The target is a mannose-6-phosphate isomerase-like protein (cupin superfamily) from Actinomycetes.

Target sequence: MPEESPTVAADSLPEQPTVLVLADVHELVDDSRIPSGARWTLAEPGRQLDANLIHLPAGQRVETHTEPDLDVVLVVVAGGGSVGTPNGEQTLADGNIVWLPHGSTRNITAGDSGLSYLTVHRRRPGLQISKRPGH

Starting nanobody, numbered sequentially along the chain: QLQLVESGGGLVQAGGSMRLSCAASGFTFIYAMGWHRQAPGKQRELVAKIDSRGTYYDDSVKGRFTISRDNTKNTVYLQMNSLKVEDTAVYYCAADAVYGLLNYVYWGQGTQVTVSS

Computed backbone of the complex, before any changes:
């Protein structure tokens, strides 16, 4: 009988990691279909970081909160506003890179032109499917 | 503003059925929703999860529990059949979601499910 090589089904092969251009920040900032909140979120499987592009219309706030665990880098990509802390407020302007360390208490307020920003932070575990030991 | 509202818990005989519901409101984007449970003296464990890729179950409940989601209402359900005394626990709704600056896991208050022999 002729020897046939095993056929590997395409669906069973391990996927190689793919470098992707995921979005254009300028297009997201101009996209008024989502008037408030996340206009883009990083959703790639297996990611180690989370990232979000958020738009706040004029005067809208992210309420005061304290984050005990995660450092956040925030980049203002359009508009302006302010970041408030117990020590005072700092003005946010287009192009600013903001350091929000873990343990800090802060709020964000959009100015008269609204505020769009990209956040990047370490991924939390989320809703994990636990495997029993010995799996 | 942000809420996960659970309903449906209570007392049930072994072999019986029960359906839990959890409605989410105030979230801009929800990656996943699911149910965890915590029995007395045990750690909280994931029972079932639903996301855009499908449904996932702990081995102890496969074939007996079914998770489903109504995206128009942002509501997740857990249908629990063939209940056992070992299923007795507080069941927590959870959502992996985005609000404001960060991604978080948000938790409901929990609902007691008691399975009597």
């Amino acid at each position: 009988m002729p020897e046939e090589s095993p056929t590997v089904a395409a669906d069973s092969l391990p996927e190689q990691p793919t470098v992707l251009v995921l979005a254009d920040v300028h297009e997201l900032v101009d996209d008024s279909r989502i008037p408030s909140g996340a206009r883009w979120t990083l959703a790639e499987p297996g990611r180690q970081l989370d990232a979000n592009l958020i738009h706040l219309p004029a005067g809208q706030r992210v309420e005061t909160h304290t984050e005990p665990d995660l450092d956040v880098v925030l980049v203002v990509v359009a508009g302006g506003g302010s970041v408030g802390t117990p020590n005072g407020e700092q003005t946010l302007a287009d192009g600013n890179i903001v350091w929000l360390p873990h343990g800090s208490t802060r709020n964000i307020t959009a100015g008269d032109s609204g505020l769009s920003y990209l956040t990047v932070h370490r991924r939390r575990p989320g809703l994990q499917i636990s495997k029993r030991p010995g799996h | 503003q942000l809420q996960l509202v659970e309903s449906g818990g209570g007392l049930v005989q072994a072999g019986g059925s029960m359906r839990l519901s959890c409605a989410a409101s105030g979230f801009t984007f929800i990656y996943a929703m699911g149910w965890h449970r915590q029995a007395p003296g045990k750690q909280r464990e994931l029972v079932a999860k639903i996301d855009s890729r499908g449904t996932y179950y702990d081995d102890s409940v496969k074939g007996r529990f079914t998770i489903s989601r109504d995206n128009t209402k942002n509501t997740v359900y857990l249908q629990m059949n063939s209940l056992k005394v070992e299923d007795t626990a507080v069941y927590y709704c959870a959502a992996d979601a985005v609000y404001g600056l960060l991604n978080y896991v948000y938790w409901g208050q929990g609902t007691q499910v008691t399975v009597s022999s």

All structures and effects described here are computed, not measured.

## Mutant 1

What happens when the binder takes T28I in CDR1 and Y56D in CDR2?

Binding is predicted to improve, and both are kept. I28 touches target G37 as threonine did, while D56 meets target I129, where tyrosine had no steady partner. Binder L46 also gains target L127. Either substitution could be responsible.

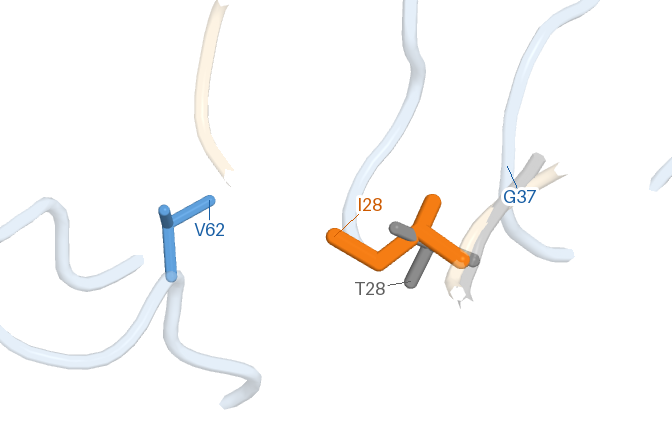
T28I near target G37 and V62, with the old binder overlaid on the new pose (old side chain gray, new orange, target blue). Here and below, any dashes link polar atoms that lie close in one sampled model; the text counts only contacts that most of the models share.

## Mutant 2

How do L102V and N103T in CDR3 affect binding?

Predicted binding is about unchanged, so the pair is set aside. V102 keeps target E67, L70 and H121 but loses V72. T103 retains hydrogen bonds to target N52 and H121, while giving up those to D50 and R124.

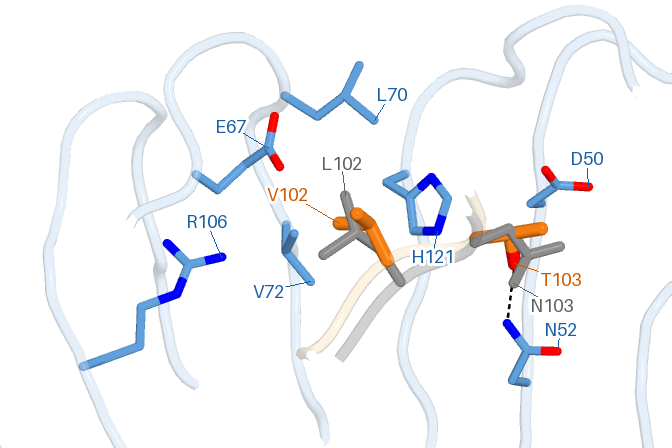
L102V and N103T among target D50, N52, E67, L70, V72 and H121.

## Mutant 3

What does L102V do alone?

It is predicted to improve binding and is carried forward. Valine again loses target V72, while binder L101 gains target V62, so the smaller side chain may let the loop settle differently. By comparison, N103T appears to have cancelled this benefit in mutant 2.

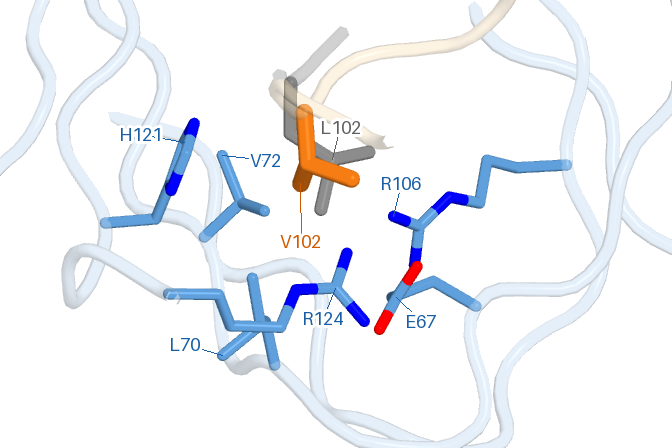
L102V beside target E67, L70, V72 and H121.

## Mutant 4

What follows from Y99V and L101R in CDR3?

They are predicted to impair binding severely and are dropped. Y99 only grazed the target, but L101 nestled among target V62, H65, L100, R106, I108 and Y117. The mutant cannot be placed reliably, though arginine plausibly suits neither this largely hydrophobic pocket nor its positive R106.

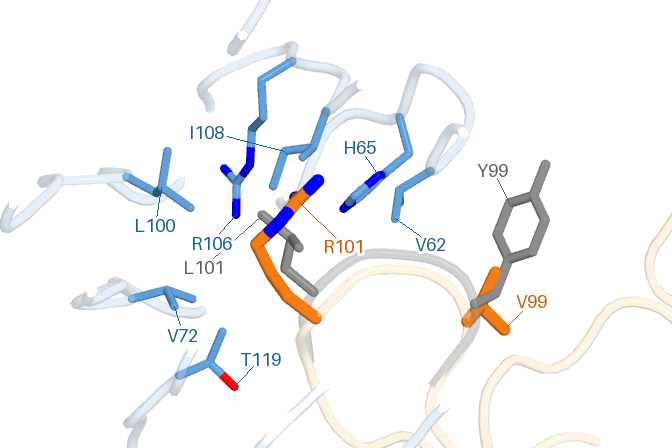
L101R and Y99V with target V62, H65, R106 and I108.

## Mutant 5

How does the binder respond to L101I with Y104W?

A large impairment of binding is predicted, and neither is kept. No dependable pose shows what replaces leucine's pocket contacts or Y104's contact with target R124. Isoleucine's branching near the backbone or tryptophan's bulk could be at fault.

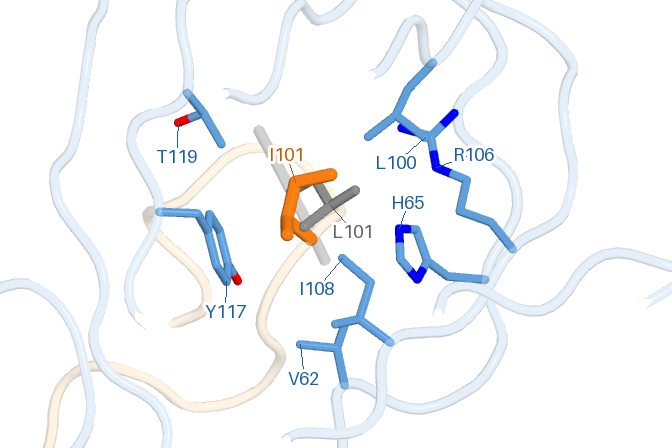
L101I with target V62, H65, I108 and Y117.

## Mutant 6

What about Y57I in CDR2 together with L101A?

This pair is predicted to impair binding greatly and is discarded. Binder position 57 only brushes target I129 either way. A101 touches target V72 and hydrogen bonds to T119 through its backbone, but loses leucine's pocket contacts. An underfilled pocket is the likelier cause.

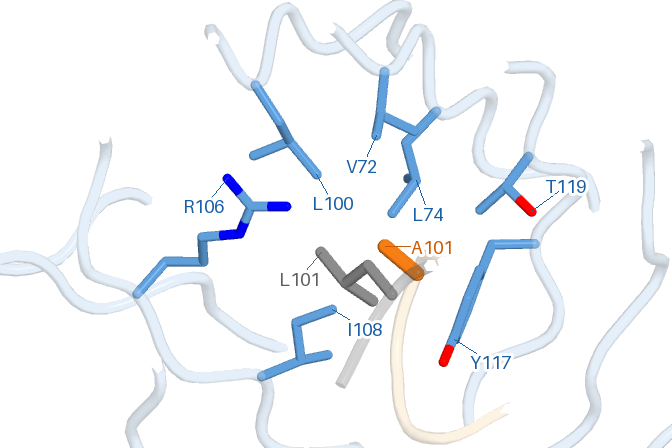
L101A with target V72, I108, Y117 and T119.

## Mutant 7

What is the effect of Y31F in CDR1 and G100L in CDR3?

Together they are predicted to improve binding, and both join the best design so far. Lacking the hydroxyl, F31 loses a hydrogen bond to target R47 and rests against T41. Binder L100 covers target V62, E63 and H65, a patch glycine hardly reached, and binder Y99 gains a hydrogen bond to target E63. The added coverage may outweigh the lost bond.

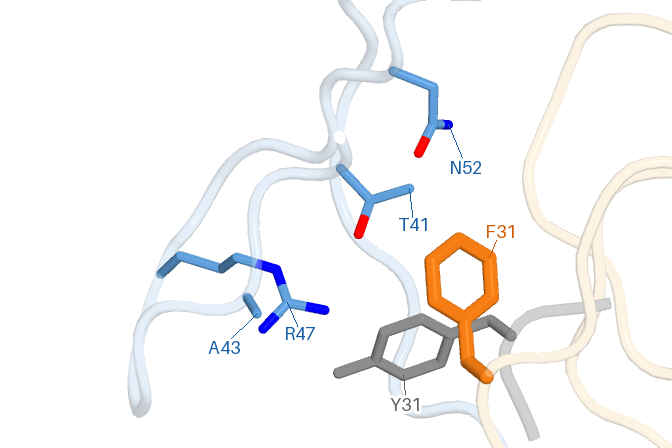
Y31F near target T41, A43, R47 and N52.

## Mutant 8

How do D96M and L100M fare in CDR3?

They are predicted to impair binding sharply and are not retained. M96 keeps target L127 and adds G126, while M100 loses target V62 but gains a backbone hydrogen bond to H65. CDR1 loses contact with target G37, I54 and T41, suggesting a wider shift that cannot be assigned to either methionine.

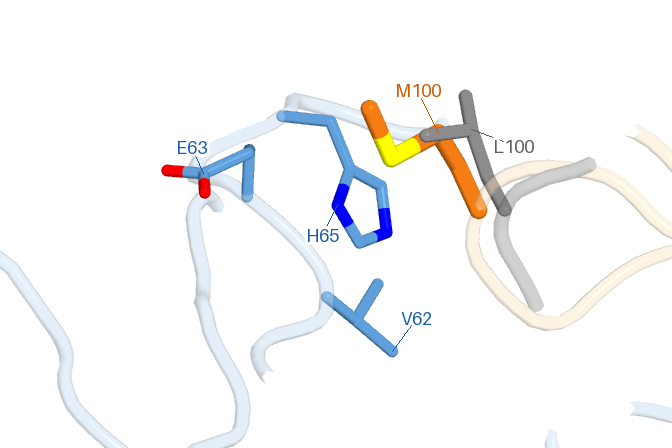
L100M beside target V62, E63 and H65.

## Mutant 9

What does A94M do at the base of CDR3?

This single substitution is predicted to impair binding greatly, so alanine stays. Alanine lightly touched target L127, whereas methionine finds no steady partner, and binder I28, D56 and Y99 lose contacts too. A long side chain here may disturb how the loop sits.

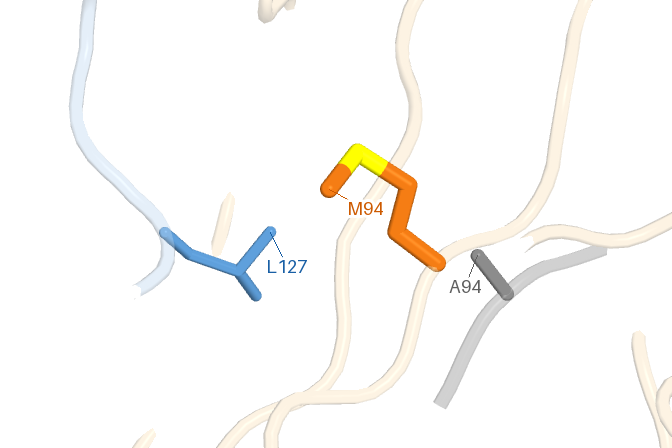
A94M near target L127.

## Mutant 10

What results from combining L100N and N103T?

The prediction is impaired binding, and both are left behind. Polar N100 holds target H65 but loses V62 and E63. T103 again lacks the hydrogen bonds to target D50 and R124. Both losses plausibly contribute.

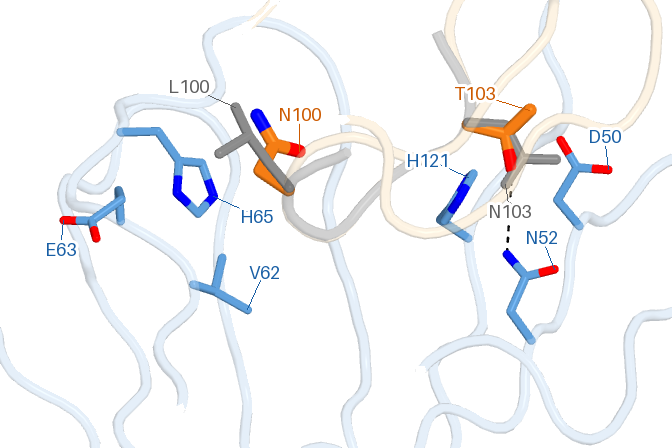
N103T and L100N with target D50, N52, V62, E63, H65 and H121.

## Mutant 11

How does binding change with V98I and Y104D?

It is predicted to improve, and both substitutions are adopted. The larger I98 lies against target N52, which valine scarcely reached. D104 turns tyrosine's glancing contact with target R124 into a salt bridge. Closer fit and complementary charge may each help, but their shares are not separated.

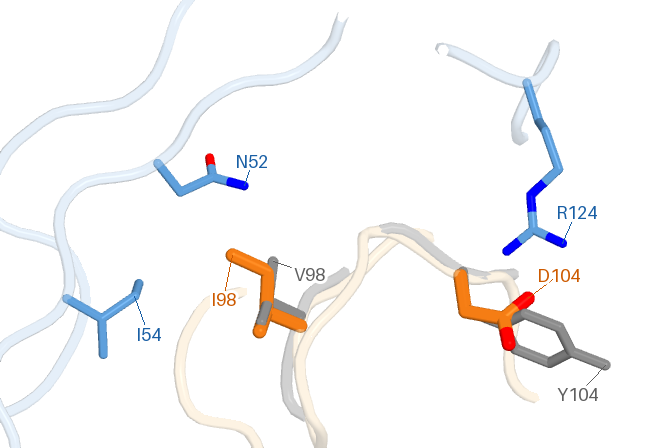
V98I and Y104D with target N52, I54 and R124.

## Mutant 12

What if L100G and N103G remove both side chains?

The mutant is predicted to impair binding and is set aside. G100 barely reaches the patch leucine covered. G103 keeps a backbone hydrogen bond to target R124 but loses D50, N52 and H121. Glycines may also make the loop too flexible.

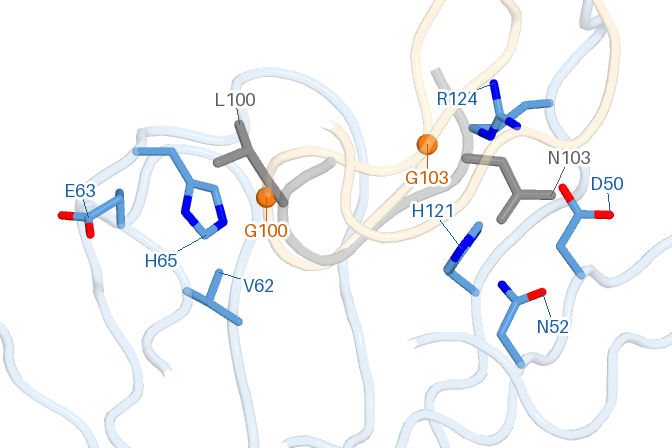
N103G and L100G with target D50, N52, V62, H65, H121 and R124.

## Mutant 13

Where do L100I and D104R lead?

These are predicted to impair binding, so the best design so far stands. I100 loses target V62. R104 forms a salt bridge with target E67, but puts positive charge beside target R124, aspartate's former partner. Repulsion and reduced packing may outweigh the new bridge.

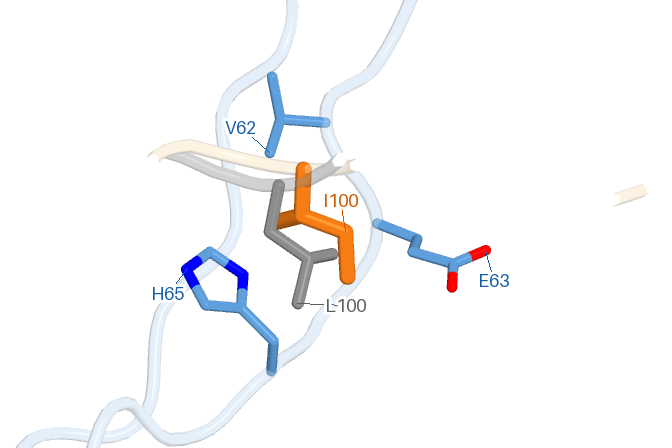
L100I beside target V62, E63 and H65.

## Mutant 14

What does D56I change in CDR2?

Binding is predicted to stay much the same, and D56 remains. Isoleucine preserves the contact with target I129 but gives up a salt bridge to K131, which suggests that bridge is dispensable.

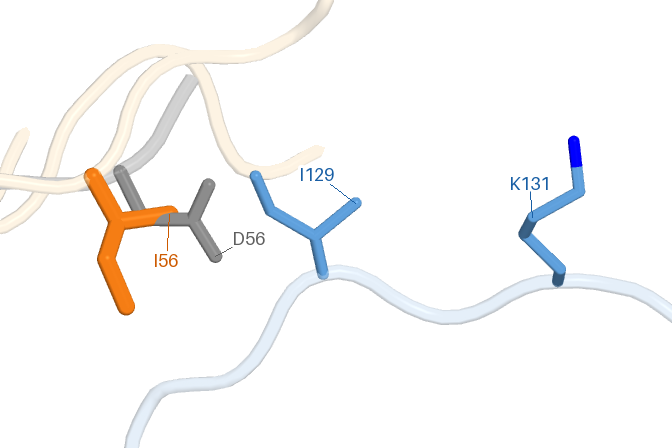
D56I near target I129 and K131.

## Mutant 15

How do D56N and Y57F compare with the best design so far?

They leave predicted binding essentially level and are not adopted. N56 loses the salt bridge to target K131 and only skims I129, while F57 remains as peripheral as tyrosine was. This edge of the interface seems tolerant.

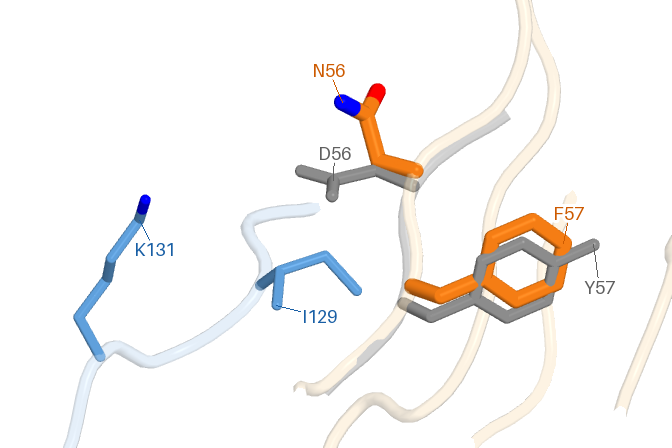
D56N and Y57F near target I129 and K131.

## Mutant 16

What comes of M33L in CDR1?

No appreciable change in binding is predicted, so methionine stays. Both hydrophobic side chains make only marginal contact with target L127, probably leaving little to gain or lose.

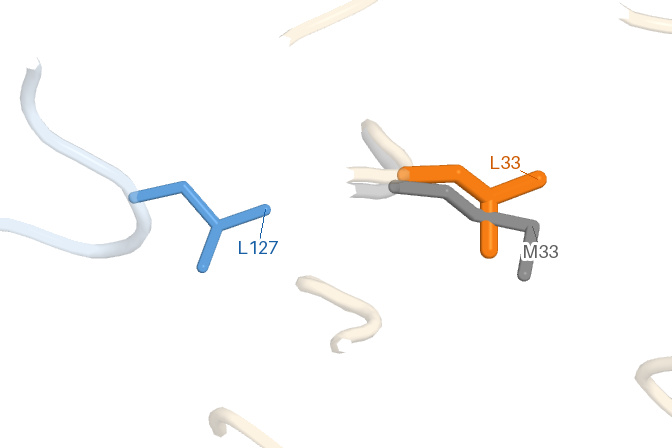
M33L near target L127.

## Mutant 17

What happens with F29L in CDR1 and L101K in CDR3?

The pair is predicted to impair binding severely and is rejected. L29 only grazes target A38 and T41, where phenylalanine sat closely. K101 hydrogen bonds to target H65, but loses V62 and I108 and brings its charge near target R106. That mismatch is a plausible cause, though F29L may contribute.

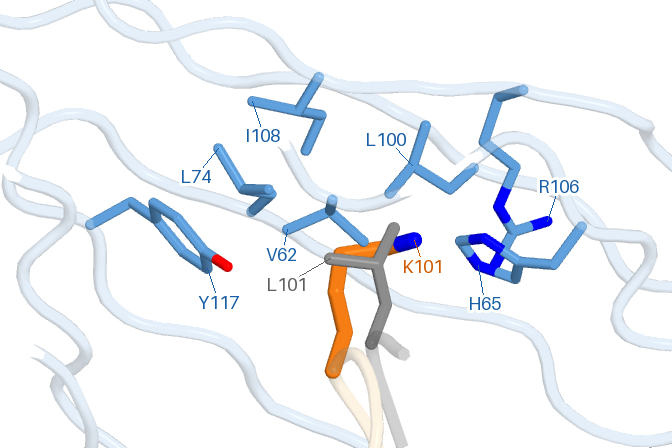
L101K among target V62, H65, R106, I108 and Y117.

## What the target wants

The best design overall is mutant 11, which carries T28I, Y31F, Y56D, V98I, G100L, L102V and Y104D. Its interface is confidently modelled, and it is predicted to bind far better than the start.

Its sequence: QLQLVESGGGLVQAGGSMRLSCAASGFIFIFAMGWHRQAPGKQRELVAKIDSRGTDYDDSVKGRFTISRDNTKNTVYLQMNSLKVEDTAVYYCAADAIYLLVNDVYWGQGTQVTVSS

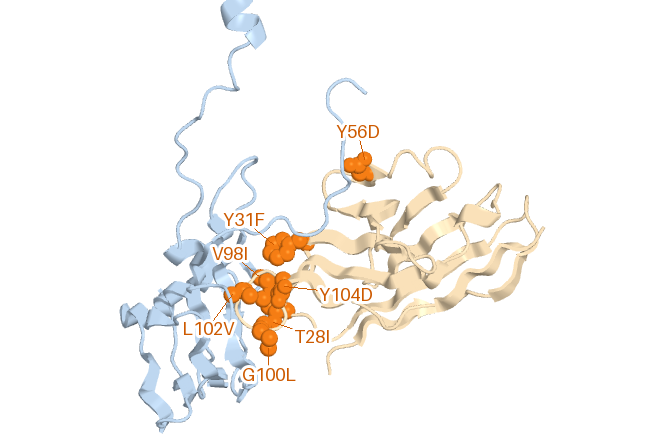
The whole final complex, target pale blue and binder pale orange, with side chains that differ from the start as orange spheres.

The predictions favor an interface carried by CDR3. Binder L101 fills the pocket around target V62, I108 and Y117, and every mutant replacing it fares far worse, though each has a second substitution. Beside it, the favored binder has leucine at 100 over target V62, E63 and H65, a compact valine at 102, and asparagine at 103 to hydrogen bond with target D50 and N52. Isoleucine at 98 and aspartate at 104, the latter facing target R124, are favored as a pair.

In CDR1, hydrophobic I28, F29 and F31 cover the target around G37, A38 and T41. Binder positions 33, 56 and 57 tolerate the substitutions in mutants 14 to 16.

The predictions argue against bulk at binder position 94 and threonine at 103. With less certainty, because the substitutions came in pairs, they also disfavor positive charge at 101 or 104, alanine or isoleucine at 101, glycine at 103, and replacing the binder's F29, D96 or L100.